# Shaping a minibinder against ZraP

The starting design is a 67-residue, three-helix minibinder that lays its first two helices against the helices of ZraP, a signaling pathway modulator from Salmonella typhimurium.

Starting design: DLEDRMDSIYNQALDVLASYLSLEAAKEVDRLFHKYSRPVIFSRSEEALRRFREDMERVVRRVLAAN

Target: GHHWGNNDGMWQQGGSPLTTEQQATAQKIYDDYYTQTSALRQQLISKRYEYNALLTASSPDTAKINAVAKEMESLGQKLDEQRVKRDVAMAQAGIPRGAGMGYGGCGGYGGGYHRGGGHMGMGNW

Structure prediction before any mutation:
Amino acid sequence: GHHWGNNDGMWQQGGSPLTTEQQATAQKIYDDYYTQTSALRQQLISKRYEYNALLTASSPDTAKINAVAKEMESLGQKLDEQRVKRDVAMAQAGIPRGAGMGYGGCGGYGGGYHRGGGHMGMGNW
Amino acid sequence: DLEDRMDSIYNQALDVLASYLSLEAAKEVDRLFHKYSRPVIFSRSEEALRRFREDMERVVRRVLAAN
Repeated sequence: GHHWGNNDGMWQQGGSPLTTEQQATAQKIYDDYYTQTSALRQQLISKRYEYNALLTASSPDTAKINAVAKEMESLGQKLDEQRVKRDVAMAQAGIPRGAGMGYGGCGGYGGGYHRGGGHMGMGNW
Repeated sequence: DLEDRMDSIYNQALDVLASYLSLEAAKEVDRLFHKYSRPVIFSRSEEALRRFREDMERVVRRVLAAN
């Protein structure tokens, strides 16, 4: 059956069973990560829109575009830091690394922002 | 790596939506990301990732159809 409310808790016993203590710890680590990254992602969305609006101006302001791009990079770095903090906390708690495998895709910074950079525009969806 | 795939879908959708300046759609994209991040990140659910992609595609297609 479809259990949206129940599965939103997502303590799915997918690959490896977690002990009750590991499950509680993982829940707290994820909740902290969500709290810290939610506002950052919203700010990055706002900056992404500002960036696009500046680029489409009839006389683009290069200095302002560069300043917004710098802010976007800073937000991306903060997102990377939160992912690393989450992954370290999971490792210290003995929770398998595979459970949250965003690590290898992000490098040092700029992670969760524009990583795909893909052309999902006309005809690709 | 499911989280990387989820991030890619999320960022690609936002890149498309930024061209149309649809704040309503961007809020829906953010809501979908949070709805699916626990099952994808923690439970490694391929099904959750598939549903996330489908829901995200629906949002993007709606915006494209309106423009």

All structures here are models, and each mutation's effect on binding is computed rather than measured.

On binder helix 1, E3, D4 and D7 form salt bridges with target R83, while D15 pairs with target R48 and L14 rests against target I45 and R48. Helix 2 runs past target Y49, R41, Y34 and Y30. Helix 3 meets the target's last residue, W125. The starting design serves as the current lead until a variant outranks it.

## The loop contacts and the acidic patch

Trial 1 makes R44G in the loop after helix 2, where the arginine lies against target G98 and A99. The variant ranks higher and becomes the current lead. The glycine only grazes target A99 and G100, and the binder shifts. A more flexible loop may let the helices settle better.

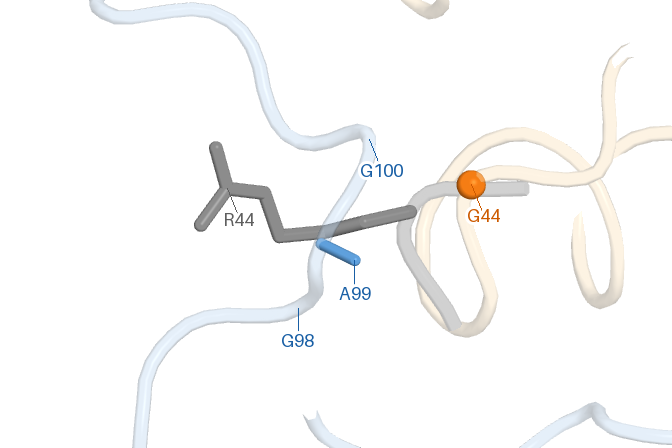
R44G beside target G98, A99 and G100, with the old side chain gray, the new orange and target residues blue. In every panel, a dashed line is a polar contact in that particular model; only those that persist from model to model count as bonds in the text.

Trial 2 tests E57L on helix 3, replacing a glutamate that rests on target W125. The result is a large predicted loss. Leucine still meets the tryptophan, so this contact does not explain the outcome, though the accompanying change in pose may contribute.

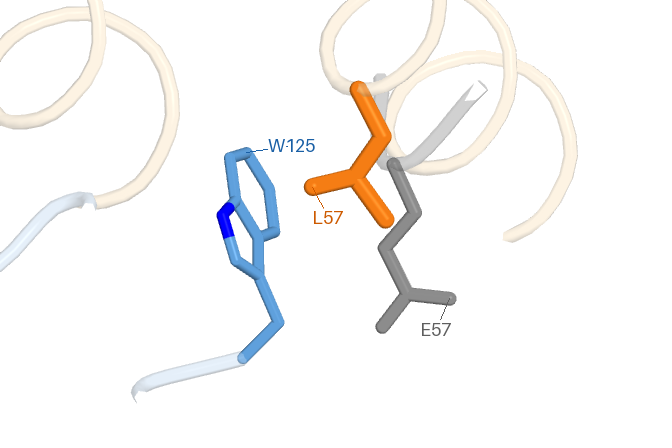
E57L beside target W125.

Trial 3 combines D1T, D7Y and D30V. Binder D1 touches target M101 and G102, binder D7 pairs with target R83, and binder D30 hydrogen-bonds to target Y34 and S38. The variant ranks far lower. It cannot be placed reliably on the target; removing three acids may spoil the match to an arginine-rich surface, but no single mutation can be blamed.

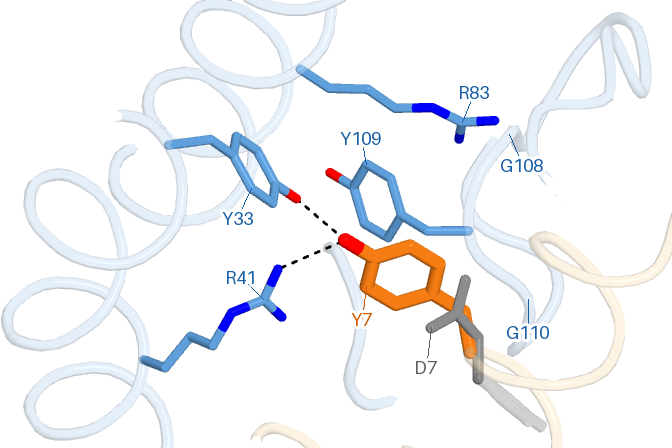
D7Y with target Y33, R41, R83 and G108 to G110.

Trial 4 introduces M56V at a helix 3 position with no consistent target contact. It is predicted to be strongly beneficial and joins R44G in the current lead. Valine sits against target W125, and binder L21 gains contacts with target N52 and A53. The compact side chain probably offers the indole ring a better hydrophobic seat.

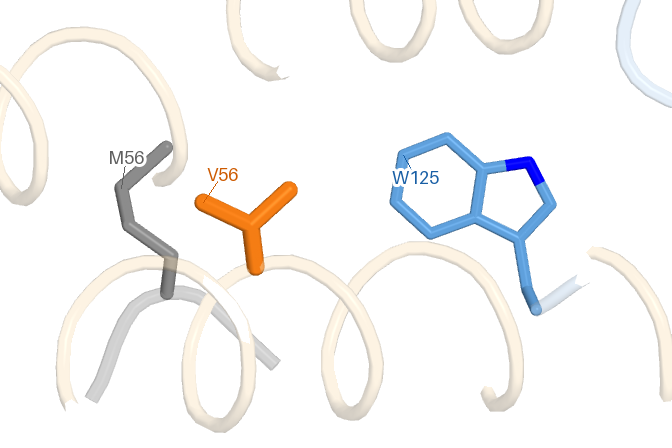
M56V beside target W125.

## The end of helix 2 and the face of helix 1

Trial 5 brings together Q12S, F33Y and F42A. Binder Q12 touches target M120, binder F33 touches target R41, and binder F42 covers target A26, Q27 and Y30. The set is predicted to be neutral and is not kept. Serine hydrogen-bonds to the backbone of target G118, tyrosine bonds to target R41, and alanine meets target W11 and Q12 in a shifted pose. These contacts may offset the missing ring.

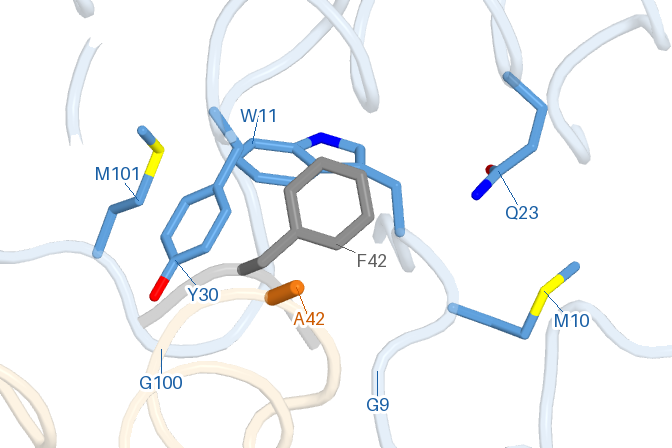
F42A with target residues including W11, Q23 and Y30.

In trial 6, P39S replaces a helix 2 proline that leans on target W4. The ranking is essentially unchanged, and the current lead stands. Serine finds no stable partner, suggesting that the proline's contact contributes little.

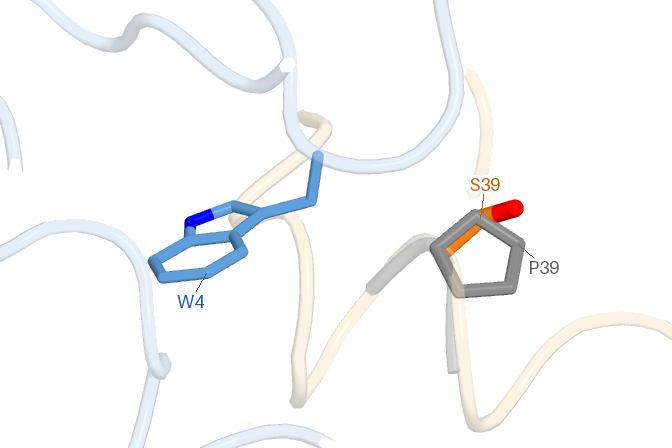
P39S beside target W4.

Trial 7 makes R38L, changing a helix 2 arginine that lies on target Y30 and forms a salt bridge with target D31. A large predicted loss follows. Leucine touches target Q27 and Y30 but cannot pair with an acid. The binder also shifts, and its E3 and D4 lose their salt bridges to target R83, so the arginine may help anchor the whole pose.

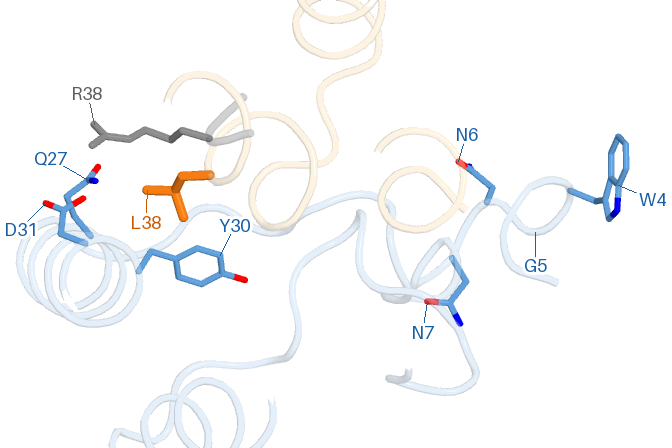
R38L with target residues including Q27, Y30 and D31.

Trial 8 places E3Q, L14E and S19Y on helix 1. The original glutamate pairs with target R83 and R86, the leucine rests on target I45 and R48, and the serine brushes target N52. This variant ranks lower. Glutamine hydrogen-bonds to target R86 without the salt bridges, the new glutamate keeps leucine's neighbors, and tyrosine reaches target G118. Lost charge pairing and a carboxylate beside isoleucine are both plausible costs.

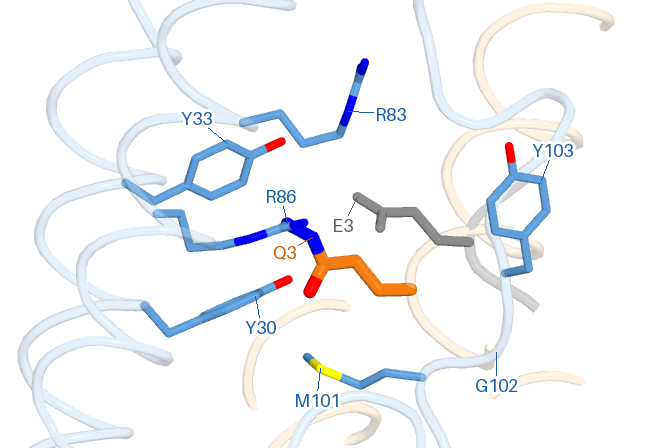
E3Q with target residues including Y30, R83 and R86.

Trial 9 combines I9L, Q12S and F42V. The isoleucine skims target W125, the glutamine meets target M120, and the phenylalanine spans target A26, Q27 and Y30. The variant ranks about level with the current lead, which stays. Leucine remains marginal, serine hydrogen-bonds to the backbone of target G116, G117 and M120, and valine retains only target Y30. Small gains and losses may cancel.

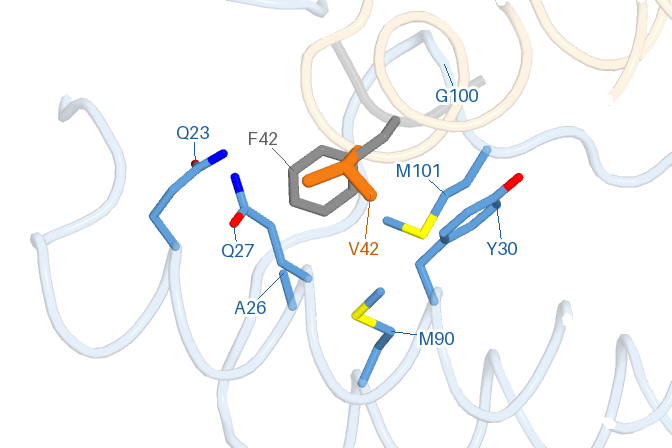
F42V with target residues including A26, Q27 and Y30.

Trial 10 joins Q12S and F33Y, at positions touching target M120 and R41 respectively, with S43F, whose original serine hydrogen-bonds to the backbone of target G9. The result is a predicted gain, and all three enter the current lead. Binder S12 and Y33 keep their predecessors' partners, while F43 only brushes target G9, Q12, Q23 and Q27. These contacts offer no clear explanation, and none of the mutations is tested alone.

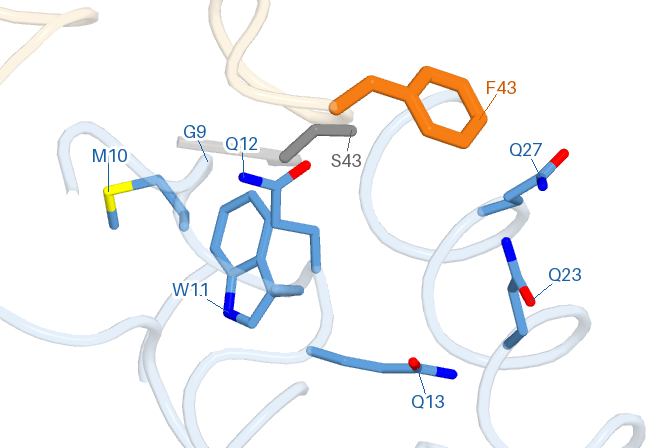
S43F with target G9 to Q13, Q23 and Q27.

## The surfaces around target Y30 and W125

Trial 11 tests F42V alone, where the ring now contacts target W11, A26, Q27 and Y30. It ranks slightly lower. The pose shifts and valine holds only target Y30, probably because it is too short to span the patch.

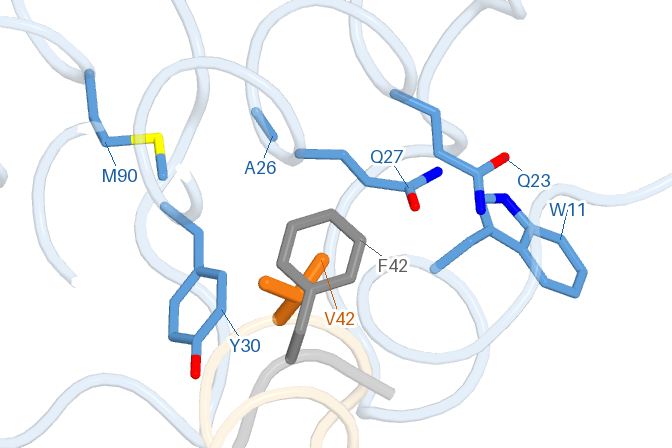
F42V with target residues including W11, A26, Q27 and Y30.

In trial 12, R38A trims the arginine that hydrogen-bonds to target Q27, lies on target Y30 and pairs with target D31. The mutation is predicted to be deleterious. Alanine keeps only the tyrosine contact, and the binder moves. Together with R38L, this suggests that nonpolar contact cannot replace arginine's polar interactions.

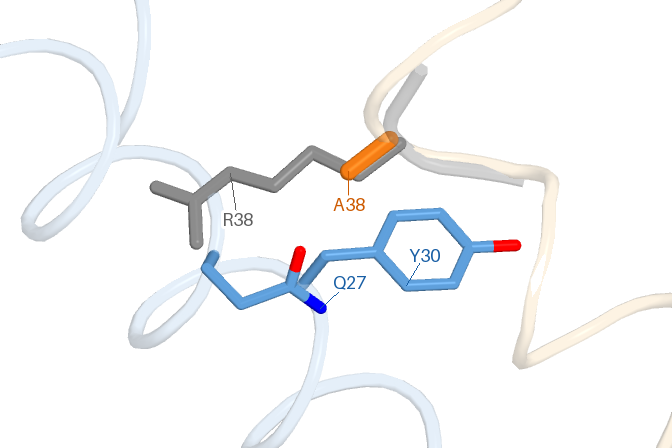
R38A near target Q27 and Y30, with the old binder laid onto the new pose.

Trial 13 makes S37M, replacing a helix 2 serine that hydrogen-bonds to target Y30. The predicted effect is neutral, so serine stays. In a shifted pose, methionine lies against target Y30, Y33 and Y34, apparently trading hydrogen bonding for packing of similar value.

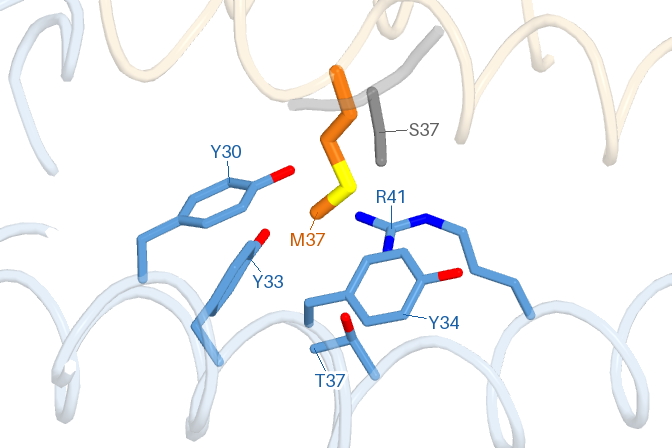
S37M with target Y30, Y33, Y34, T37 and R41.

Trial 14 combines L21V, F42Q and E57I. The leucine, in the binder's first loop, contacts target Y49, N52 and A53; the phenylalanine covers the patch around target Y30; and the glutamate rests on target W125. The variant ranks far lower. Valine scarcely reaches target Y49, glutamine moves to target Q13 and A99, and isoleucine only grazes target M120 and M122. Packing is lost at each site, and any of them could contribute.

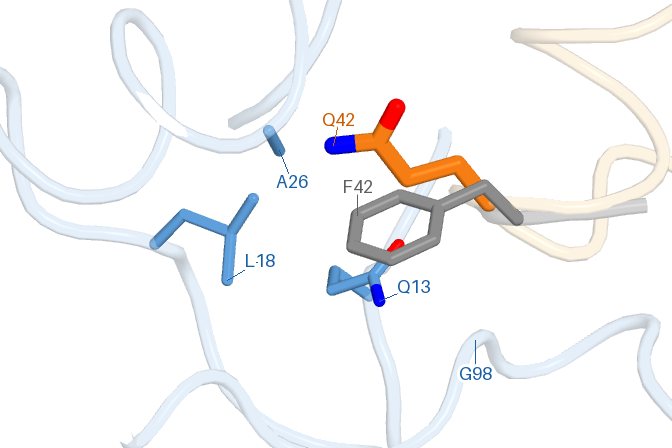
F42Q near target Q13, L18, A26 and G98, with the old binder laid onto the new pose.

Trial 15 isolates I9L, at a helix 1 position in faint contact with target W125. There is no appreciable predicted change, and the mutation is not kept. Leucine engages the tryptophan more fully, but the shifted binder loses some helix 2 contacts with target A26 and Y30, perhaps cancelling any benefit.

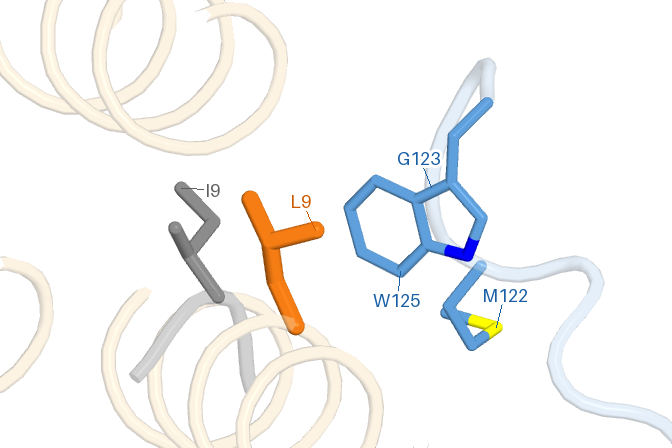
I9L with target M122, G123 and W125.

Trial 16 makes F42I, again replacing the ring that contacts target W11, A26, Q27 and Y30. The outcome is a slight predicted loss. Isoleucine keeps all those partners except the tryptophan, and the pose shifts. As with valine, a branched side chain seems to fit a little less well than a broad ring.

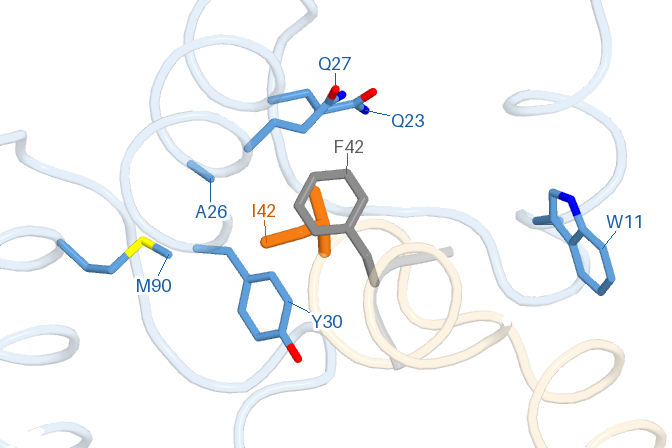
F42I with target residues including W11, A26, Q27 and Y30.

## The whole interface

The best design is the trial 10 variant, carrying Q12S, F33Y, S43F, R44G and M56V. It ranks far higher than the start, and its interface is predicted with confidence.

Final design: DLEDRMDSIYNSALDVLASYLSLEAAKEVDRLYHKYSRPVIFFGSEEALRRFREDVERVVRRVLAAN

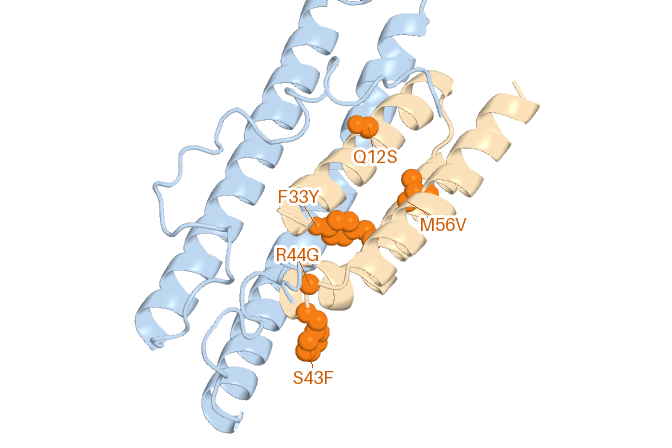
The final complex, with the target pale blue, the binder pale orange and side chains that differ from the start as orange spheres.

On binder helix 1, the predictions favor acids at positions 3, 4 and 7 facing target R83, another at 15 facing target R48, and leucine at 14 against target I45. Leucine at 21 extends the packing to target Y49. This advice rests on modelled contacts and combined mutations, so the weight of each position is uncertain.

On helix 2, they favor arginine at 38 to pair with target D31 and, mildly, phenylalanine at 42 beside target Y30. Position 37 tolerates methionine and 39 tolerates serine. Glycine is preferred to arginine at loop position 44, while binder S12, Y33 and F43 are supported only as a set. Around target W125, the predictions favor compact valine at 56 and glutamate at 57.

The changes to avoid are stripping acids from the binder's contact face, exchanging its R38 for a nonpolar residue, and placing a branched hydrophobic side chain at 57 simply because a tryptophan lies nearby.